Mutations in a nanobody designed against a DUF4783 domain protein

The target was a DUF4783 domain-containing protein from Bacteroidota. Its site was a surface formed mainly by beta strands, mixing aromatic and aliphatic side chains with charged ones. All structures and effects described here are unverified computational predictions, not measurements.

Target sequence: MLKKKLWVVLLSVMSISLSAQSFEKALEQVKVGFVGGNYAVISDLFSESVDLTVLKTDGIYSKAQAKGVLKSFFENEKPKSFQLKHQGSSKDGTVYAIGLYESVRKSYRVYALFKSKDGIYTVVQLQIEEDL

Starting nanobody sequence: QVQLVESGGGLAKPGGSLRLSCVATGTISEINIMGWYRQAPGKDRELVAEITSDGNIDYADSVKGRFTISRDDAKNAVYLQMSDLKSEDTAVYYCNIDLVSISGGRLRPSIYWGQGTRVTVSS

In silico complex, binder last:
Amino acid sequence: MLKKKLWVVLLSVMSISLSAQSFEKALEQVKVGFVGGNYAVISDLFSESVDLTVLKTDGIYSKAQAKGVLKSFFENEKPKSFQLKHQGSSKDGTVYAIGLYESVRKSYRVYALFKSKDGIYTVVQLQIEEDL
Amino acid sequence: QVQLVESGGGLAKPGGSLRLSCVATGTISEINIMGWYRQAPGKDRELVAEITSDGNIDYADSVKGRFTISRDDAKNAVYLQMSDLKSEDTAVYYCNIDLVSISGGRLRPSIYWGQGTRVTVSS
């Protein structure tokens, strides 16, 4: 009886930890992903469907397809730096970030739109454009 | 449609000062990031300074302590006060703004660049 109650408490704590994600944590994950050219770290934040614009690629993609697009992007655009420039929010609870990604070849402006559901933030839109 | 109007470039002597101005015109609700970039002959375009709508400022290391960026949101304007000018500051200076809106659940960025204003620092 006591072991059963402890097991339920541990599961509740683990579920709360795994499901709770602040915007600051989600944004840090985007930053770490871009700094390292780590497409998997970024794609873990994607919603099931993501509005993705990366150079010539533009459309609604599954999480898995969007991961593949990011993989190709980082393979051709090796990271030099990433800097968060600005973040903001709208009244409907969406938040966004604007960053500068410098590859060894070019500079890119990065836009990410986040939505929250049950305290979990996901990326619903990612846009990467050349920064003249 | 947004248009950027730059002014204040020209010729300066080393140790001199110039003030660049850039005014955005058109239907604009809010500008998220305003900034100045420069491109010297034979070099890549580089960030000089930028200022966000929430007041965060970033300067290139080469201009820290000499240049001051500011913005006037009532006029949709950004300024660059350039002091203690050096020959290395010779470049075409470009105004840049980044305007983001959210409509229909989609983020819609718009980036605008000025035509550039020439700054020449020579004896």
């Amino acid at each position: 009886m006591l072991k059963k109650k402890l097991w339920v408490v541990l599961l509740s704590v683990m579920s709360i930890s795994l499901s709770a994600q602040s915007f600051e944590k989600a944004l840090e994950q985007v930053k770490v992903g871009f700094v390292g050219g780590n497409y998997a770290v970024i794609s873990d934040l994607f919603s099931e469907s993501v509005d993705l614009t990366v150079l010539k690629t533009d459309g609604i993609y599954s999480k898995a397809q969007a991961k593949g697009v990011l993989k190709s992007f980082f393979e051709n655009e090796k990271p030099k730096s990433f800097q968060l420039k600005h973040q903001g929010s709208s009244k409907d609870g969406t938040v966004y970030a604007i960053g500068l990604y410098e590859s060894v070849r070019k500079s890119y402006r990065v836009y990410a739109l986040f939505k929250s559901k049950d305290g979990i933030y996901t990326v619903v839109q990612l846009q990467i454009e050349e920064d003249l | 449609q947004v248009q950027l109007v730059e002014s204040g470039g020209g010729l300066a002597k080393p140790g001199g000062s110039l003030r660049l101005s850039c005014v955005a015109t058109g239907t604009i609700s809010e500008i998220n990031i305003m900034g100045w970039y420069r491109q010297a002959p034979g070099k890549d375009r580089e960030l000089v300074a930028e200022i966000t709508s929430d007041g965060n400022i970033d300067y290139a290391d080469s201009v820290k302590g000499r240049f001051t960026i500011s913005r006037d949101d009532a006029k949709n304007a950004v300024y660059l006060q350039m002091s203690d000018l050096k020959s290395e500051d010779t470049a075409v200076y470009y105004c840049n703004i980044d305007l983001v809106s959210i409509s229909g659940g989609r983020l819609r960025p718009s980036i605008y660049w000025g035509q550039g204003t020439r700054v020449t620092v020579s004896s």

Residues are numbered sequentially along each chain, not by an antibody scheme. Those of the target are always identified as such, and all others belong to the nanobody.

Round 1 made L107Q in CDR3. The leucine lay against target Y96, Y111 and L113, with a backbone hydrogen bond to target Q125. The predicted verdict was a large loss against the starting design. The variant could not be placed reliably on the target, probably because a polar amide suited this hydrophobic patch poorly.

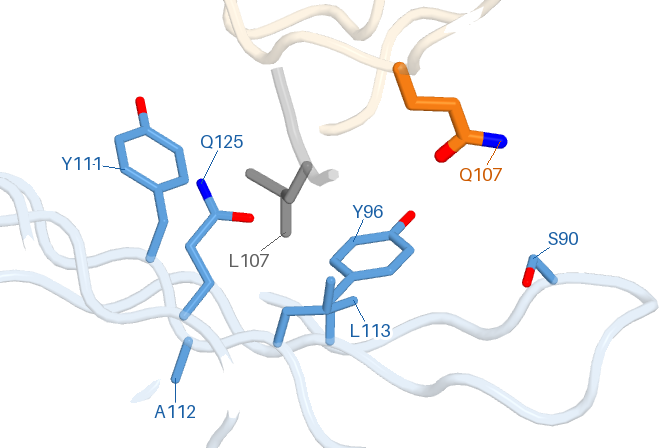
L107Q laid onto the earlier pose near target Y96, Y111, L113 and Q125, with the old side chain gray, the new one orange and target residues blue. Throughout, dashed lines are the polar contacts of just the one model drawn; the discussion ignores those that don't recur across predictions.

Round 2 combined S53Y/I102W. S53 in CDR2 grazed target H86, and I102 in CDR3 rested on target Y96. The expected effect on affinity was strongly detrimental. No dependable binding position emerged. Either bulky ring may have crowded the interface.

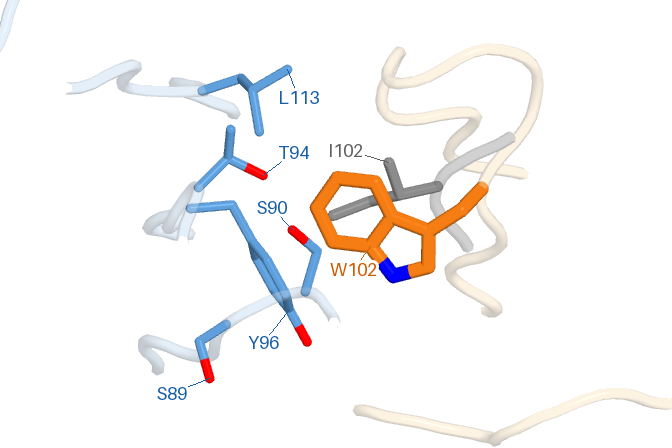
I102W near target S90, Y96 and L113.

Round 3 made D54F/R106P. D54 in CDR2 lay at the edge of target H86, while R106 in CDR3 formed a salt bridge with target D51. If tested, this variant should come out far behind the starting design. Its placement was uncertain. Proline could not pair with the target's acid and may have distorted the loop, although the phenylalanine could also have contributed.

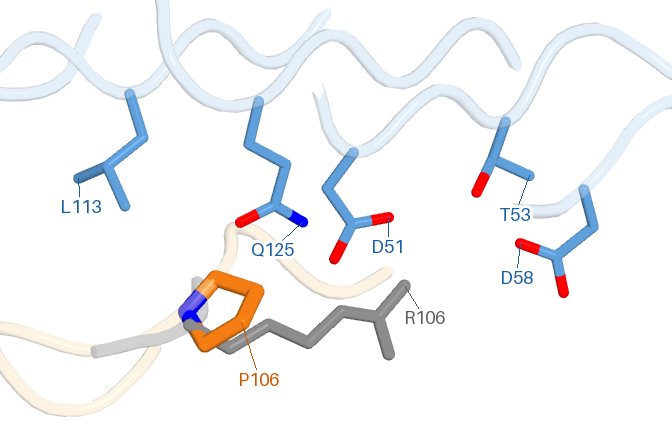
R106P laid onto the earlier pose near target D51, T53 and D58.

Round 4 paired G105T/L107Y in CDR3. G105 brushed target L113, beside the hydrophobic patch covered by L107. Modelled engagement of the target waned sharply, and no convincing complex formed. Tyrosine may have been too large for the leucine's place, or threonine may have restricted a turn that needed glycine.

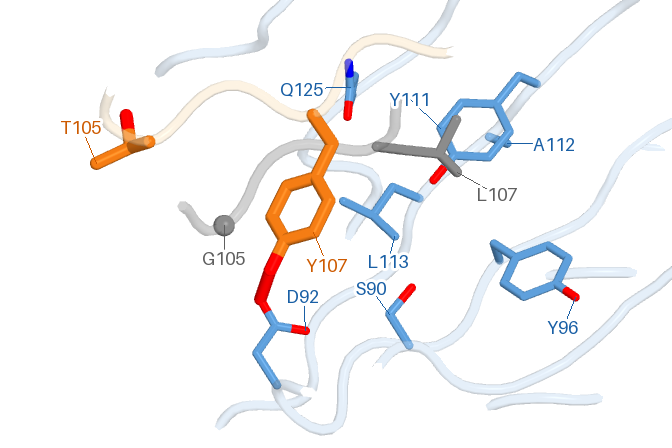
L107Y and G105T near target Y96, Y111, L113 and Q125.

Round 5 introduced S103R/S110N at CDR3 serines that made no lasting contact with the target. Predicted binding held steady. Neither new side chain engaged the target, which probably explained the tolerance, although contacts elsewhere lapsed, including V100 with target Y96. The starting design was retained.

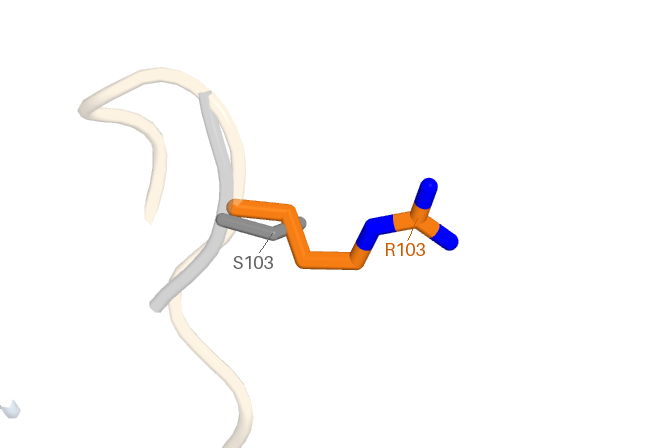
S103R, with no target residue close enough to be drawn.

Round 6 made D98G/I111N in CDR3. D98 formed a salt bridge with target R109 and a hydrogen bond with target Y111, while I111 leaned on target R109. The computed verdict was a loss. G98 no longer reached the target, N111 only skimmed target R109, and N96 lost its hydrogen bond to that arginine. The smaller residues probably left this part of the site poorly covered.

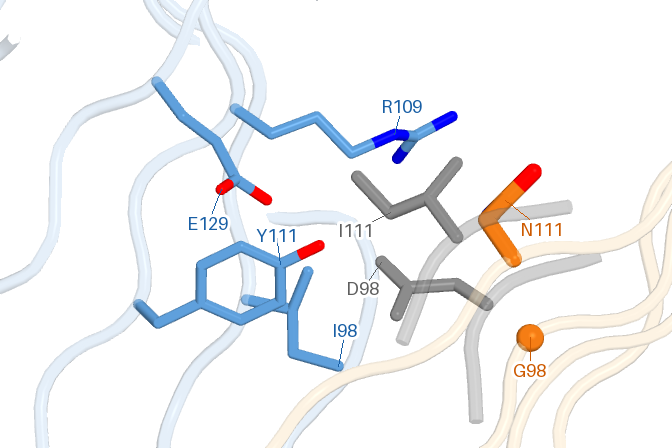
D98G and I111N near target R109, Y111 and E129.

Round 7 combined T52V/D98M/V100H/R106Y. T52 in CDR2 lightly touched target K85 and H86, and V100 in CDR3 sat against target Y96, I98 and Y111. D98 and R106 paired with target R109 and D51, respectively. The predicted effect on affinity was severely detrimental, with no trustworthy pose. Burying a polar histidine or removing the charge pairs could have been responsible, but no single cause was isolated.

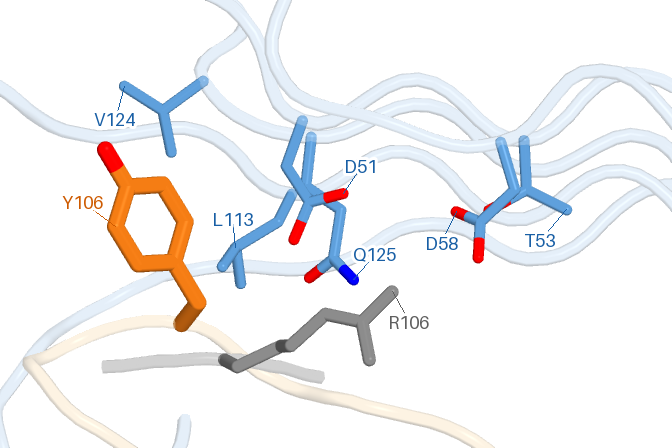
R106Y near target D51, T53, D58 and Q125.

Round 8 made M34K at a CDR1 position with no stable target contact. If tested, it should come out ahead of the starting design. K34 did not engage the target either. However, I31 settled on target Y96, T52 closed on target H86, and R106 gained a hydrogen bond to target T53, while N32 lost its hydrogen bonds to target H86 and Y96. The benefit was presumably indirect, through repositioned loops. M34K was carried forward as the best design so far.

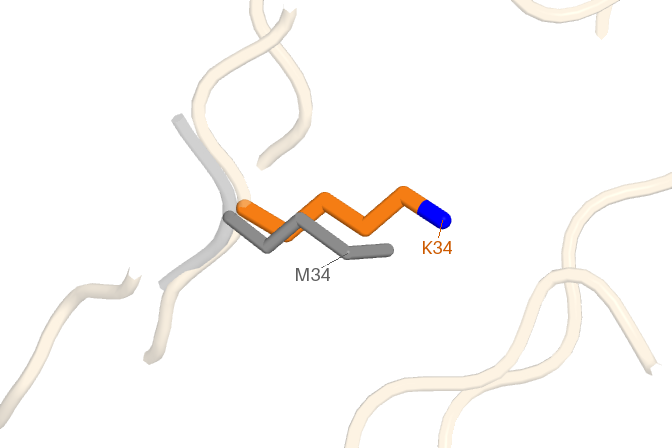
M34K, with no target residue close enough to be drawn.

Round 9 added T52Y/I102L/G105W/R106Y. T52 rested on target H86, I102 grazed target S90 and Y96, and G105 brushed target L113. R106 bridged target D51 and D58 and hydrogen-bonded to target T53. Predicted engagement waned. The nanobody shifted, bringing Y52 against target K85 and H86, L102 against target S90, Y96 and L113, W105 against target K115, and Y106 against target Q125. This packing apparently did not repay the lost salt bridges, which included that of E50 with target K85.

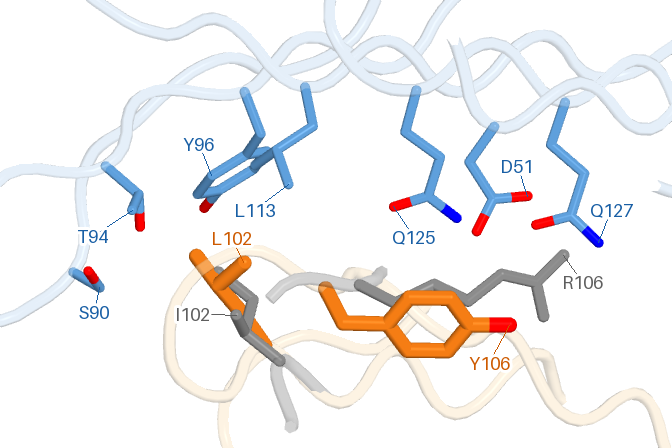
R106Y and I102L near target D51, Y96, L113 and Q125.

Round 10 made D98L/I111H in the M34K design. D98 still bonded to target R109 and Y111, and I111 lay along target R109. Modelled binding improved over the best design so far. L98 covered target Y111, and H111 hydrogen-bonded to target Y111 and E129. E50 took over the salt bridge to target R109, while Y37 and S53 gained hydrogen bonds to target D131 and H86, respectively. The aspartate was therefore replaceable. In contrast to round 6, these side chains were probably long enough to keep the patch occupied. Both were kept, their separate contributions unknown.

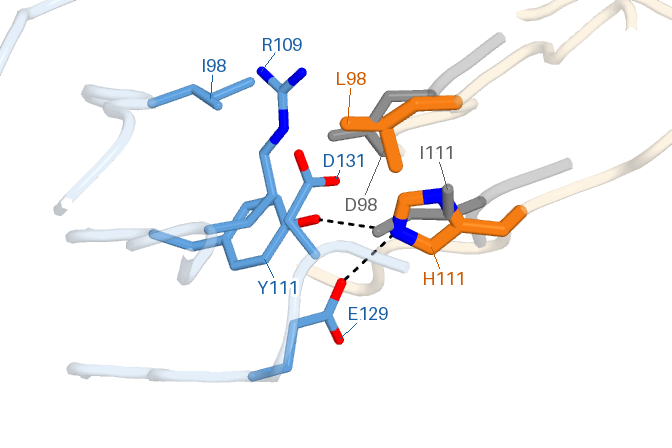
I111H and D98L near target R109, Y111 and E129.

Round 11 made S53A/I102L. S53 hydrogen-bonded to target H86, and I102 now nestled among target S90, Y96 and L113. The predicted verdict was a loss against the round 10 design. A53 lost touch with the target, and L102 retained only target L113. The missing hydroxyl, the altered branching of the side chain, or both, probably loosened the fit.

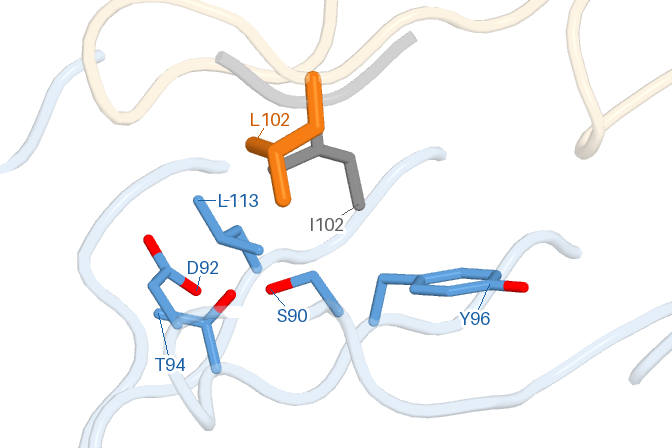
I102L near target S90, Y96 and L113.

Round 12 made E30D in CDR1, where the glutamate only just reached target K91. No effect on affinity was expected. The shorter aspartate made no persistent contact, suggesting that the original one had contributed little. The round 10 design remained the best so far.

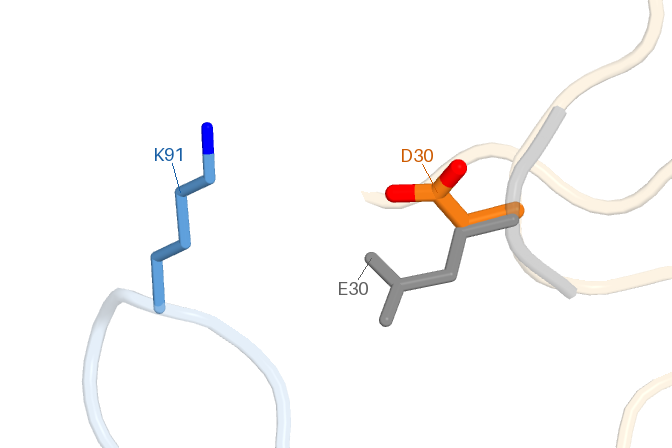
E30D near target K91.

Round 13 combined E30D/I57P/L99E/S101V. Apart from the marginal contact of E30 with target K91, none of these positions held the target, whether I57 in CDR2 or L99 and S101 in CDR3. If tested, the variant should come out ahead of the best design so far. The new residues also stayed off the target, though L98 gained contact with target R109 and D54 drew back from target H86. The contacts did not clearly explain the gain. Since E30D alone had been neutral, the others may have helped by shaping the loops. All four were carried forward.

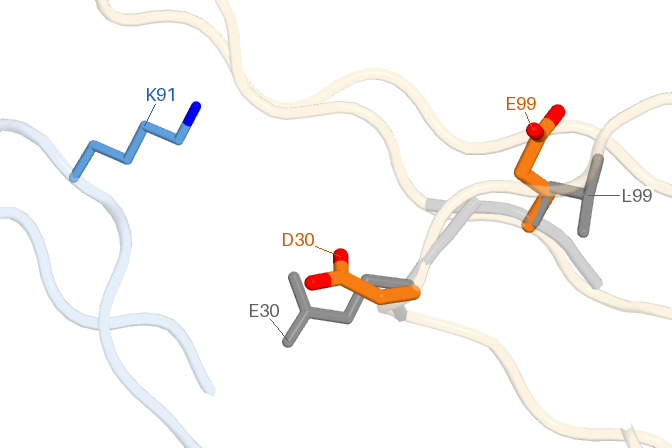
E30D and L99E, with target K91 drawn.

Round 14 made D54L, replacing an aspartate that only skirted target H86. Computed engagement persisted unchanged. The leucine settled against that histidine, but a contact at the rim apparently added little, and it was not kept.

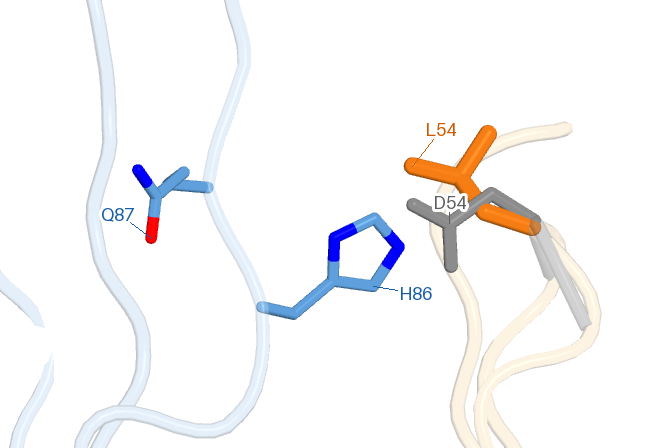
D54L near target H86 and Q87.

Round 15 made D54T at the same lightly engaged position. Predicted binding held steady versus the best design so far. Threonine, like aspartate, merely brushed target H86, suggesting that the negative charge mattered little here. D54 was retained.

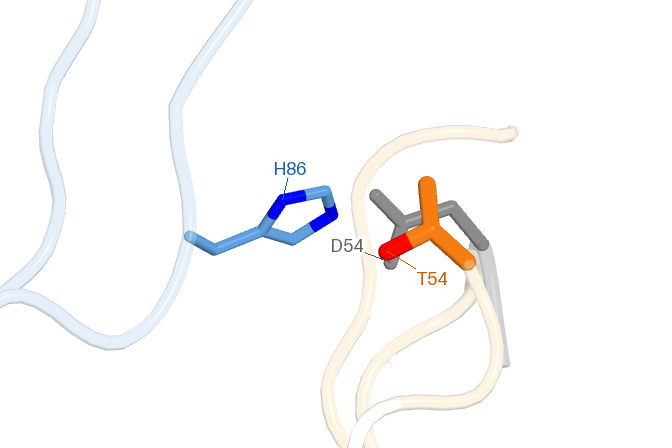
D54T near target H86.

Round 16 combined T52S/G105T/R106E/P109E. T52 lay on target H86, G105 grazed target D92 and L113, R106 paired with target D51, and P109 in CDR3 rested on target Y111 and Q127. The modelled verdict was a large loss, and the variant had no reliable placement. E106 would have faced the target's acidic D51, and E109 would have put charge against an aromatic ring. Either was a plausible cause, though neither was isolated.

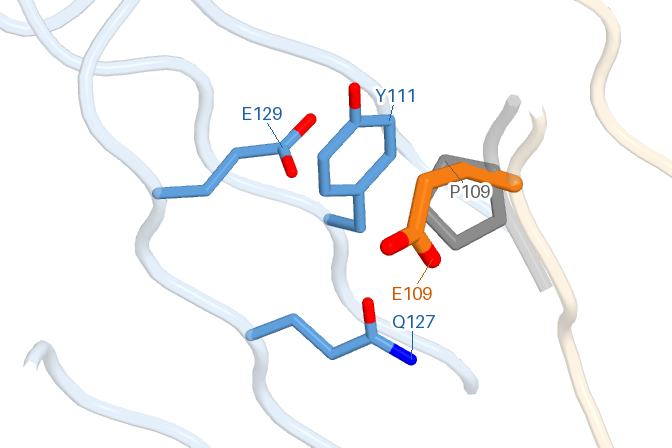
P109E near target Y111, Q127 and E129.

Round 17 made I31D in CDR1, where the isoleucine leaned on target Y96. The expected effect on affinity was detrimental. D31 kept that contact and hydrogen-bonded to target H86 and Y96, and V100 and L107 also reached target Y96. However, S53 lost its bond to target H86, L98 left target R109, and V100 left target Y111. The new bonds probably did not offset this rearrangement and the cost of partly burying a charge.

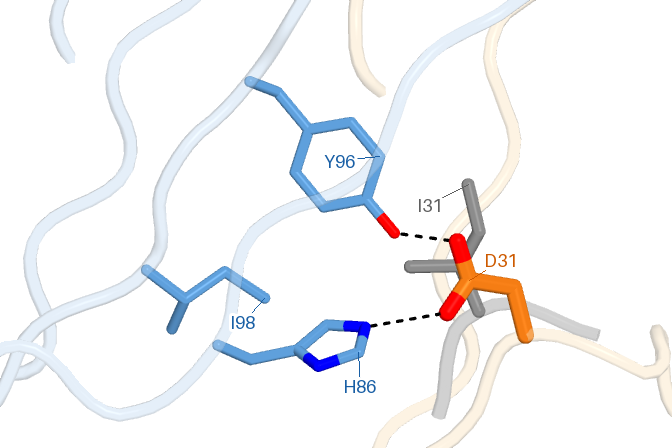
I31D near target H86, Y96 and I98.

The best design overall was that of round 13, carrying E30D/M34K/I57P/D98L/L99E/S101V/I111H. It was predicted to bind far better than the starting design, with a confidently modelled interface.

Final nanobody sequence: QVQLVESGGGLAKPGGSLRLSCVATGTISDINIKGWYRQAPGKDRELVAEITSDGNPDYADSVKGRFTISRDDAKNAVYLQMSDLKSEDTAVYYCNILEVVISGGRLRPSHYWGQGTRVTVSS

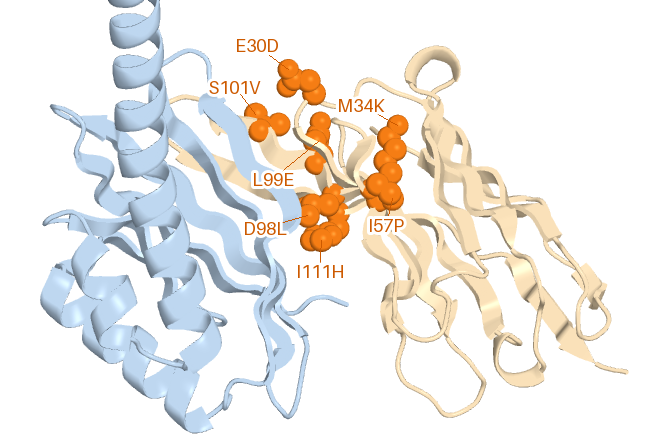
The final complex, with the target pale blue, the nanobody pale orange and the side chains that differ from the start as orange spheres.

The predictions favored a binder that covered target Y96, I98, Y111 and L113 with nonpolar side chains of moderate size, supplied here by I31, L98, V100, I102, L107 and P109. Around this core they favored complementary polar groups: R106 opposite target D51, E50 opposite target K85 and R109, D58 opposite target K85, S53 at target H86, H111 at target Y111 and E129, and Y37 at target R109 and D131. They disfavored glutamine at position 107 and aspartate at 31. On the weaker evidence of combined mutations, they also disfavored bulky aromatics at 102 or 107, replacing G105 or R106, and shrinking positions 98 and 111. Positions 30, 54, 103 and 110 tolerated some change, while mutations outside the contact surface could still improve predicted binding.